User: The target is a serine/threonine protein phosphatase, possibly just one domain of it.

Target sequence: MPPESWIEHRRPGDRERLGWIRPDGDGFVAHDALGREATGTVDWLTAEEALEERGLHWLADLYQLDLPDGTRERVRIVEVTPERVVVKVDDFGAVDVVTASYVLPFPAPDTLRPFEGDASTFEGGLLPA

Starting binder: SKSREEYQAMSSEELEKEIIAELEGHIALIRNGELEKVNNAAIYELLRVMRERLIKEGDTKALNAFALRLHKNAKDADPLIAAYQDLIAYVQ

Here is the predicted structure of the unmutated complex.
Amino acid sequence: MPPESWIEHRRPGDRERLGWIRPDGDGFVAHDALGREATGTVDWLTAEEALEERGLHWLADLYQLDLPDGTRERVRIVEVTPERVVVKVDDFGAVDVVTASYVLPFPAPDTLRPFEGDASTFEGGLLPA
Amino acid sequence: SKSREEYQAMSSEELEKEIIAELEGHIALIRNGELEKVNNAAIYELLRVMRERLIKEGDTKALNAFALRLHKNAKDADPLIAAYQDLIAYVQ
């Protein structure tokens, strides 16, 4: 659950939650939809503009998840709530393959990071080919 | 409160009056013992509208100071009323 001092910021048009803004000293810090810091300490309107510019499309990107046993999975985010983040190992569009899911805390841990590899040559995890 | 489209249709004078009415409505809620009904997110949206429509470019520092003051006093009726009253005076 996000701390009580975090104030939701929602997109004006569709009212989707873009993230949160919290006070920090004489300014504010924006937290993105995964609860992670999106700005340093800035004024309120700058924090709002940062969240609105980023939007939510980035949640559909590929990610990599480092597991405690040292393996790394290529995953997609399938659920984000103030209570948890759920990711699923990428199935590459294979409709008849069931892949693992992982329940992560909110805010999302540093082990969940944008995917940086070549999708055709990814090593480790449960990825096809 | 009104949609973004409704605010955009208002003249600056109409918008100023509407914002003051919203702030006075929040003051009334607090005075009636209904502090829990005050929606801080709605007030921050009004600050955004004020920045975009009513104040000259560059007065963002004053609005940031109001945002901090509202946040710090969100659970204290008297200081919060004072903050809303000062914001009304600022808009006028």

Reply: All structures and binding outcomes here are computed predictions, not laboratory measurements.

User: The first candidate is Arg4Trp, in the binder's helix 1, where the arginine rests against target Pro12. Is it true, as my colleague thinks, that it binds more poorly than the starting design?

Reply: No, predicted binding is comparable, so the starting design remains the baseline. Tryptophan also lies against Pro12, which suggests that either long side chain can cover the proline ring. Elsewhere, binder Asn64 gains hydrogen bonds to target Asp43 and the Leu45 backbone, while binder His71 loses touch with target Ile7.

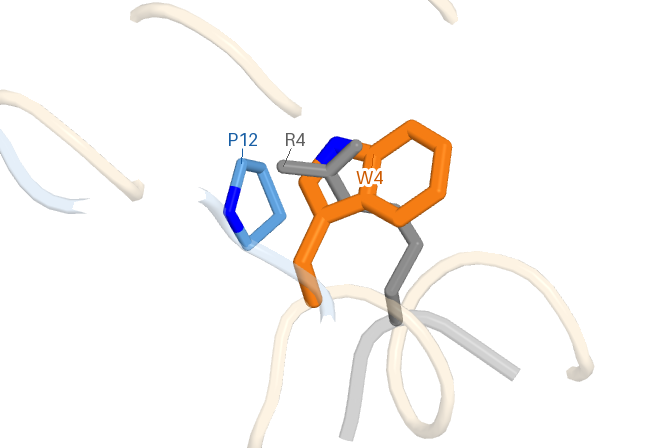
Arg4Trp beside target Pro12, with the old side chain gray, the new one orange and target residues blue. Throughout, dashed lines are the polar contacts of just the one model drawn; the discussion ignores those that don't recur across predictions.

User: Binder Ala41, in helix 3, has no consistent contact with the target. Does Ala41Phe strengthen or weaken the complex?

Reply: It weakens the predicted complex, and the binder has no reliable placement. The ring may need more room than this position offers, but the contacts don't establish a cause.

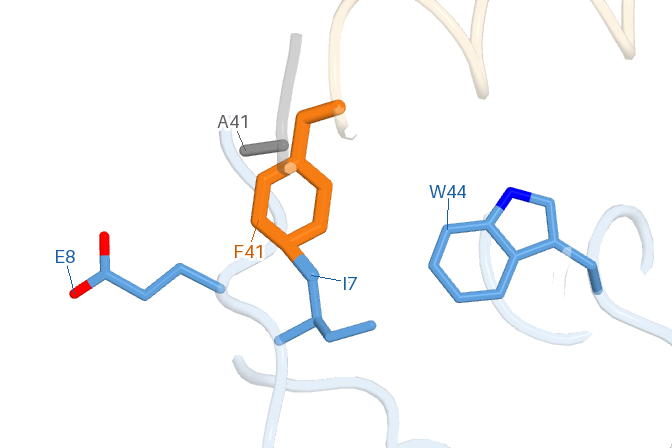
Ala41Phe with target Ile7, Glu8 and Trp44.

User: Binder Lys75, in a loop, lies against target Glu4 and forms a salt bridge with it. How would you rate Lys75Glu?

Reply: Most likely harmful to predicted binding, with no dependable docking. The pose may rely on lysine's particular fit with Glu4, and glutamate would also bring like charges together.

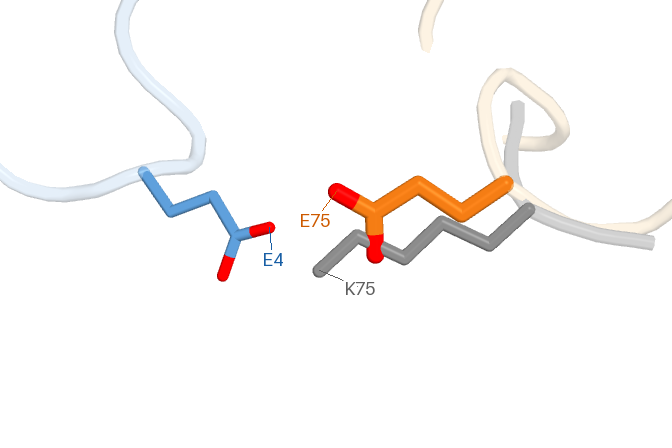
Lys75Glu laid onto the baseline pose, beside target Glu4.

User: Binder Leu68, in helix 4, covers target Asp26, Gly27 and Phe28. Would Leu68Ala be preferred over the baseline?

Reply: No, the baseline is predicted to bind better. The candidate's position on the target is uncertain. Leucine's size and shape probably suit this patch, and a methyl group would cover much less of it.

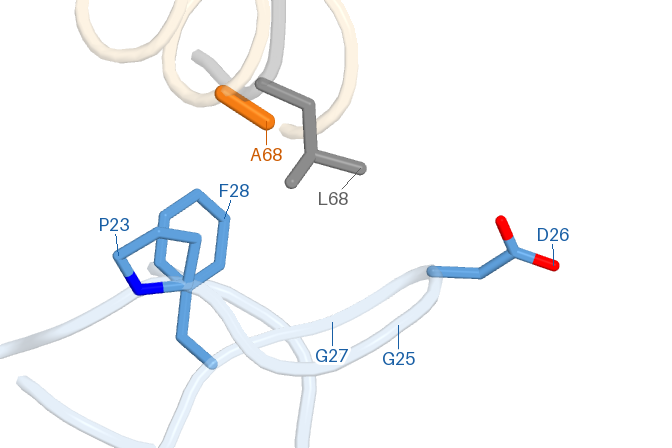
Leu68Ala laid onto the baseline pose, with target Pro23 and Gly25 through Phe28.

User: Next is Tyr44Phe + Asn64Tyr + Leu68Val. Binder Tyr44, in helix 3, touches target Ile7 and Trp44. Binder Asn64, in helix 4, meets target Asp43 and hydrogen-bonds to the backbone of Asp26 and Trp44, while the leucine covers the patch just described. Does this raise binding?

Reply: It doesn't; it lowers predicted binding, and no clear pose emerges. Losing the asparagine's hydrogen bonds is a plausible cause, but the mutations can't be judged separately.

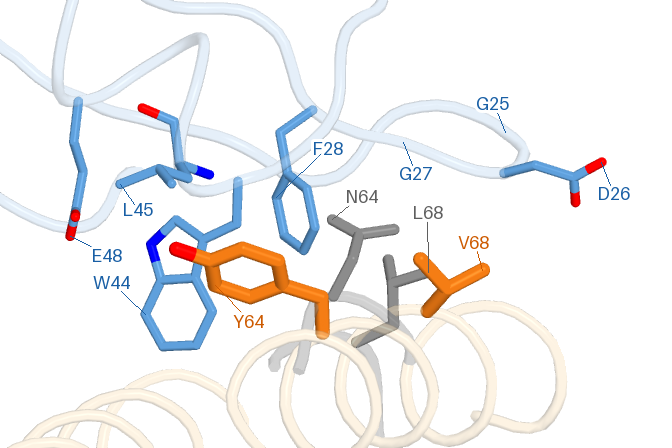
Asn64Tyr + Leu68Val with target residues including Asp26, Phe28 and Trp44.

User: Lys75Tyr replaces the binder lysine that pairs with target Glu4. Is my colleague right that it binds more poorly than the baseline?

Reply: Yes, the prediction agrees with your colleague. The binder fails to settle in a definite position, perhaps because a neutral ring can't reproduce lysine's flexible, charged reach toward Glu4.

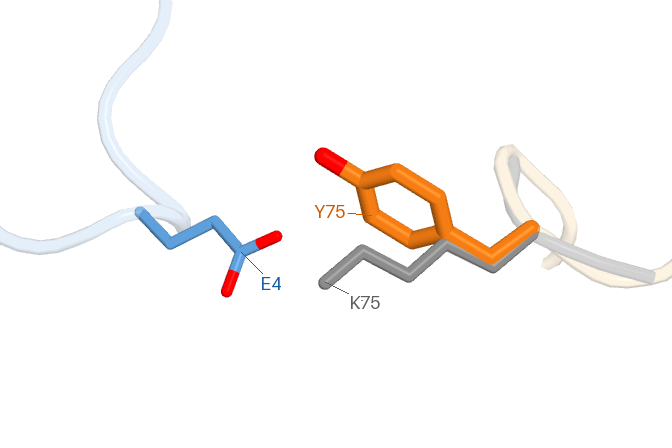
Lys75Tyr superimposed on the baseline pose, near target Glu4.

User: Tyr44His + Leu63Met + Lys75Pro changes the tyrosine against target Ile7 and Trp44, a helix 4 leucine with no lasting target contact, and the lysine at target Glu4. Does it strengthen or weaken the complex?

Reply: It weakens the modelled complex, leaving the docking unresolved. Proline removes the salt bridge and restricts the loop's backbone, which could be enough, although the other mutations may contribute.

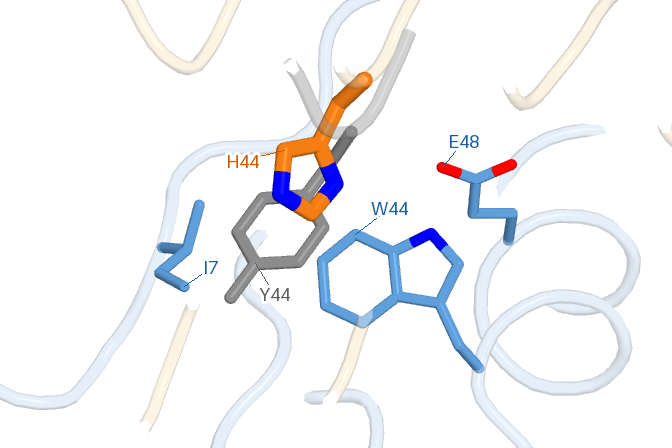
Tyr44His laid onto the baseline pose, with target Ile7, Trp44 and Glu48.

User: Rate Lys75Ser, which puts a small polar residue in place of the binder's partner for target Glu4.

Reply: Probably harmful, according to the prediction, which finds no trustworthy pose. Serine has neither lysine's length nor its charge, so polarity alone appears insufficient here.

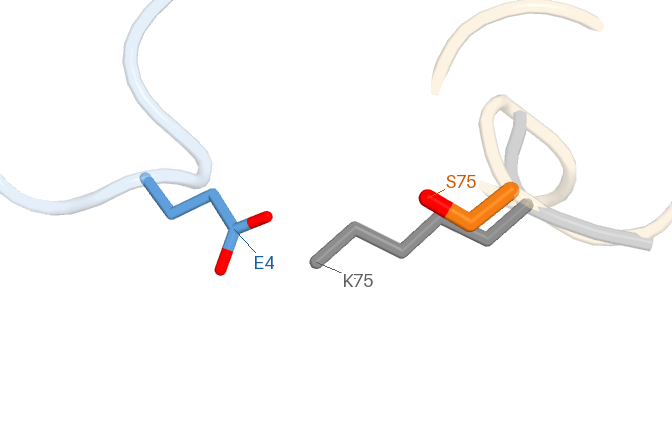
Lys75Ser overlaid on the baseline pose, beside target Glu4.

User: Binder Asn64 touches target Asp43 and bonds to the backbone of target Asp26 and Trp44. Would Asn64His be preferred for engaging the target?

Reply: No, the baseline is expected to bind better, and the candidate can't be placed with confidence. Histidine can form hydrogen bonds too, but its ring probably can't match the geometry of a compact amide bridging separate stretches of target backbone.

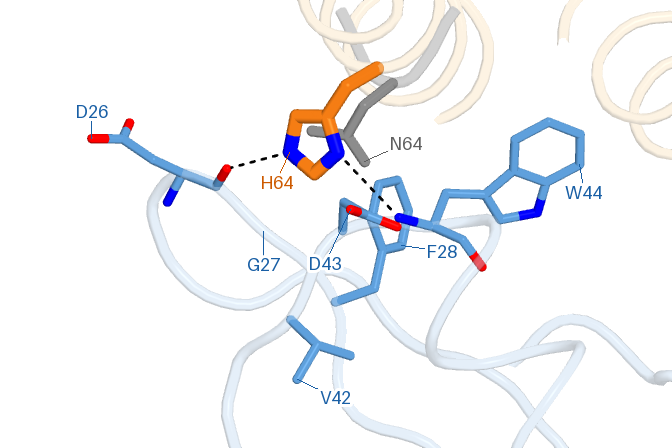
Asn64His with target residues including Asp26, Asp43 and Trp44.

User: Arg4Pro + Arg51Lys + Lys75Arg alters the residues at target Pro12 and Glu4, along with a helix 3 arginine that touches target Leu45 and forms a salt bridge with Glu49. Does it raise binding?

Reply: It doesn't; predicted binding is flat, and the baseline stays. Binder Pro4 only grazes target Arg15. Binder Lys51 still meets Leu45 but lacks the salt bridge, and binder Arg75 pairs with Glu4. Binder Asn64 adds hydrogen bonds to target Asp43 and the Leu45 backbone, and also leans on Leu45. These gains may offset the losses.

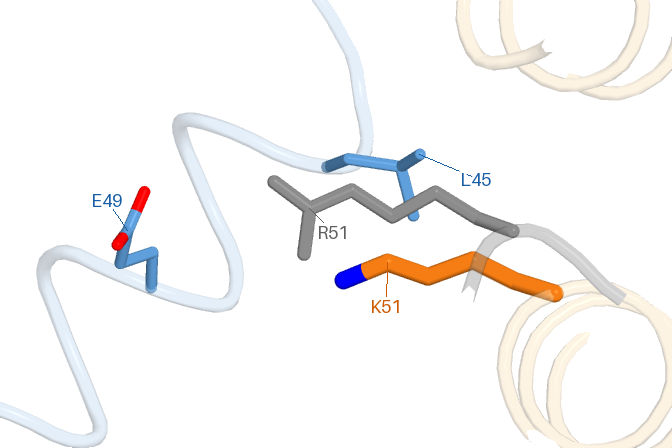
Arg51Lys with target Leu45 and Glu49.

User: Leu68Tyr replaces the binder leucine over target Asp26, Gly27 and Phe28. My colleague thinks it binds more poorly than the baseline. Is that so?

Reply: Yes, computed binding is poorer, with no well-defined pose. Since both alanine and tyrosine lose here, the patch seems to favor a medium-sized aliphatic side chain.

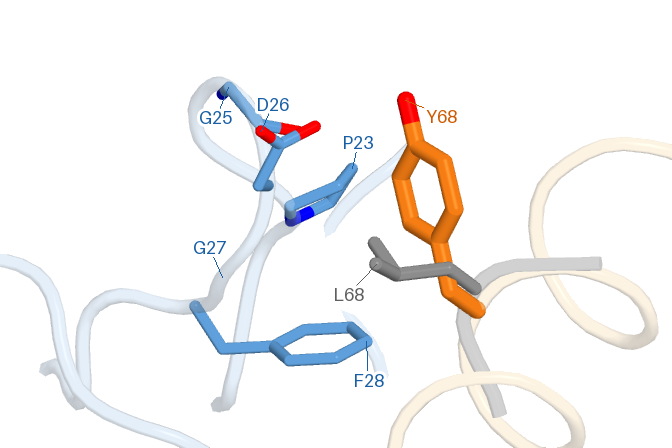
Leu68Tyr laid onto the baseline pose, with target Pro23 and Gly25 through Phe28.

User: Binder Arg51 lies along target Leu45 and pairs with target Glu49. Does Arg51Gln strengthen or weaken the complex?

Reply: Neither, in the prediction, so it isn't kept. Glutamine preserves the Leu45 contact, and binder Thr60 now meets target Asp43. The salt bridge to Glu49 appears dispensable in this pose.

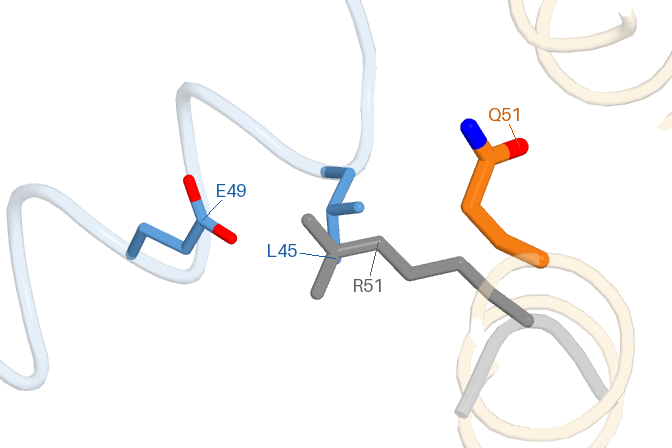
Arg51Gln with target Leu45 and Glu49.

User: How would you rate Lys75Arg alone, at the binder's salt bridge to target Glu4?

Reply: Most likely harmful to modelled binding. The docking becomes uncertain although the charge is preserved, so a positive charge doesn't seem sufficient. The same mutation is tolerated alongside Arg4Pro + Arg51Lys, and the contacts don't explain that difference.

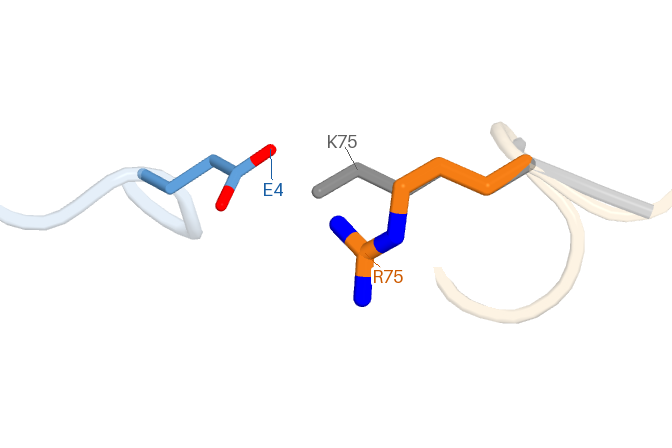
Lys75Arg superimposed on the baseline pose, near target Glu4.

User: Binder Tyr44 rests on target Ile7 and Trp44. Say whether Tyr44Glu raises binding.

Reply: It does in the prediction, and this candidate becomes the baseline. The glutamate still touches target Trp44 but sits near the like charge of target Glu48, and the binder shifts. Binder Arg51 gains a salt bridge with Glu48, and binder Leu63 reaches Trp44. Meanwhile binder Arg48 loses its pairing with target Glu52, and binder His71 leaves target Ser5 and Pro23. Neighboring negative charges are normally unfavorable, so the benefit probably comes from the new seating more than from the glutamate's own contacts.

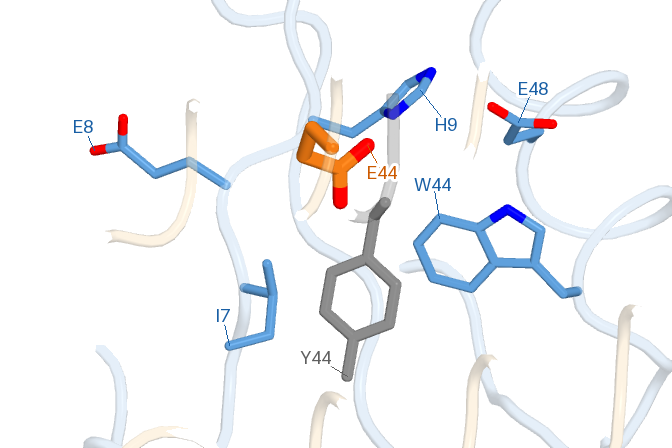
Tyr44Glu with target Ile7, Glu8, His9, Trp44 and Glu48.

User: In this baseline, binder His71, in helix 4, touches target Ile7 and Trp44. Would His71Phe be preferred?

Reply: Yes, it is predicted to bind far better, and it joins Tyr44Glu in the baseline. Phenylalanine keeps those contacts and adds target Phe28, while binder Glu44 now reaches Ile7 too. These target side chains form a hydrophobic patch, which likely suits a nonpolar ring better than histidine, whose nitrogens are costly to bury without hydrogen-bond partners.

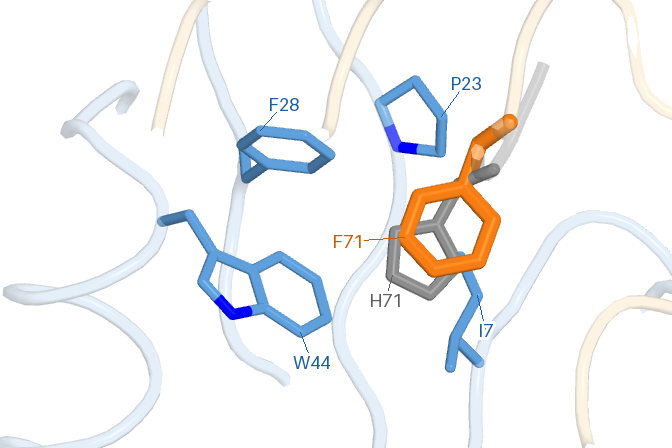
His71Phe with target Ile7, Pro23, Phe28 and Trp44.

User: Binder Leu68 now contacts target Asp26 and Phe28. Is my colleague right to think Leu68Tyr binds more poorly than this baseline?

Reply: Yes, predicted binding is far poorer. The tyrosine lies against target Ile7, Phe28 and Trp44, and the binder moves. Binder Arg48 gains contact with target Leu45 and salt bridges to Glu48 and Glu49. However, binder Arg4 loses its salt bridge to target Glu52, and binder Asn40 and Glu44 come away from Ile7. The larger ring may crowd the patch that binder Phe71 already occupies, at a cost the new salt bridges don't repay.

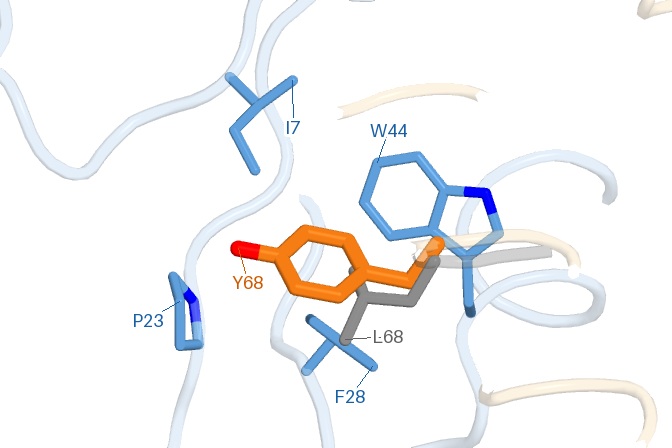
Leu68Tyr with target Ile7, Pro23, Phe28 and Trp44, the baseline binder laid onto the new pose.

User: Consider Ala28Ser + Glu44Tyr + Leu47Val. Binder Ala28, in helix 2, has no regular target contact. In helix 3, binder Glu44 touches target Ile7 and Trp44 near Glu48, and binder Leu47 touches Trp44. Does this strengthen or weaken the complex?

Reply: It strengthens the predicted complex, and all three mutations enter the baseline. The restored tyrosine lies against target Ile7, His9 and Trp44, with hydrogen bonds to His9 and the Arg10 backbone. The valine keeps the Trp44 contact, and the serine makes no steady contact. Binder Leu68 and Lys72 reach target Pro23, although binder Arg51 leaves target Leu45 and binder Phe71 leaves target Phe28. The tyrosine's hydrogen bonds and the relief of charge repulsion may help, but no mutation here can be credited alone.

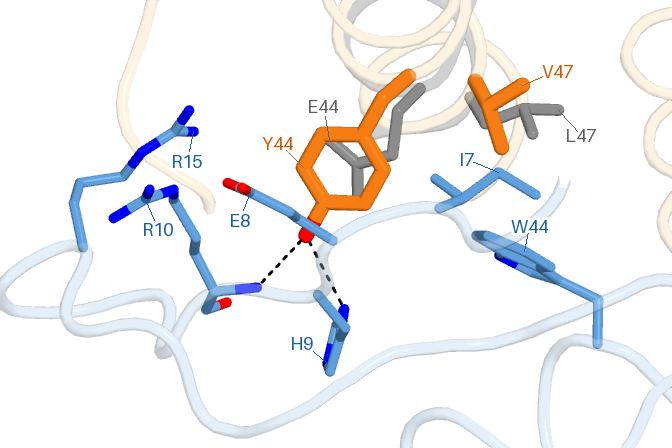
Glu44Tyr + Leu47Val with target residues including Ile7, His9, Arg10 and Trp44.

User: Rate Ile55Val + Asn64Lys + Leu68Thr. Binder Ile55, in helix 3, touches target Leu45. The asparagine still meets target Asp43 and bonds to the Asp26 and Trp44 backbone, and the leucine covers target Pro23, Asp26 and Phe28.

Reply: Most likely very harmful: predicted binding is far worse, with no credible pose. The candidate removes the bridging amide and shortens two hydrophobic side chains. That fits the earlier losses at binder positions 64 and 68, though each mutation's share is unknown.

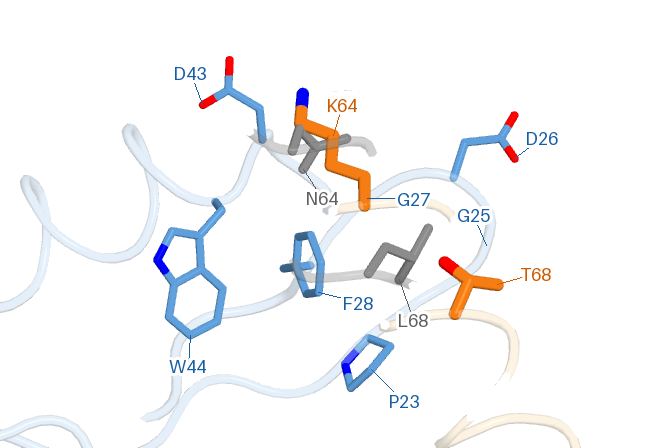
Asn64Lys + Leu68Thr with target residues including Pro23, Asp26, Phe28, Asp43 and Trp44.

User: Which design is best overall?

Reply: The baseline reached through Tyr44Glu, then His71Phe, then Ala28Ser + Glu44Tyr + Leu47Val. Because position 44 returns to tyrosine, it differs from the start only by Ala28Ser + Leu47Val + His71Phe. It is predicted to bind far better than the start, with a confidently modelled interface.

Final binder: SKSREEYQAMSSEELEKEIIAELEGHISLIRNGELEKVNNAAIYELVRVMRERLIKEGDTKALNAFALRLFKNAKDADPLIAAYQDLIAYVQ

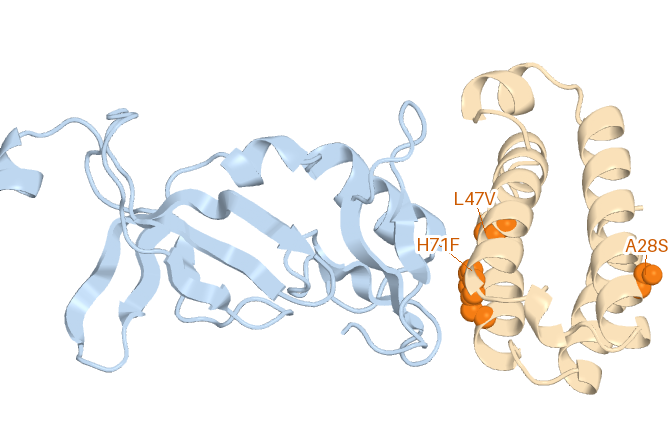
The whole final complex, with the target pale blue, the binder pale orange and side chains that differ from the start as orange spheres.

User: What does this target want from a binder?

Reply: The predictions favor hydrophobic cover for target Ile7, Phe28 and Trp44, supplied by the binder's helices 3 and 4. The clearest gain is phenylalanine at binder position 71, against Ile7 and Trp44. Binder Val47, Leu63 and Ala67 also gather around Trp44, and leucine at position 68 fits over target Pro23, Asp26 and Phe28.

Around that core, they favor well-placed polar groups. Binder Asn64 bridges the backbone of target Asp26 and Trp44, and binder Lys75 pairs with target Glu4. Binder position 44 depends on its surroundings: glutamate beats tyrosine in the starting design, yet the best design has tyrosine bonding to target His9 and the Arg10 backbone. Binder Arg4 and Arg51 end up paired with target Glu52 and Glu48 respectively, though both tolerate replacement in the starting design.

The predictions argue against shrinking or enlarging binder Leu68, replacing Asn64, or putting phenylalanine at position 41. They also disfavor every lone replacement tried for Lys75, even arginine.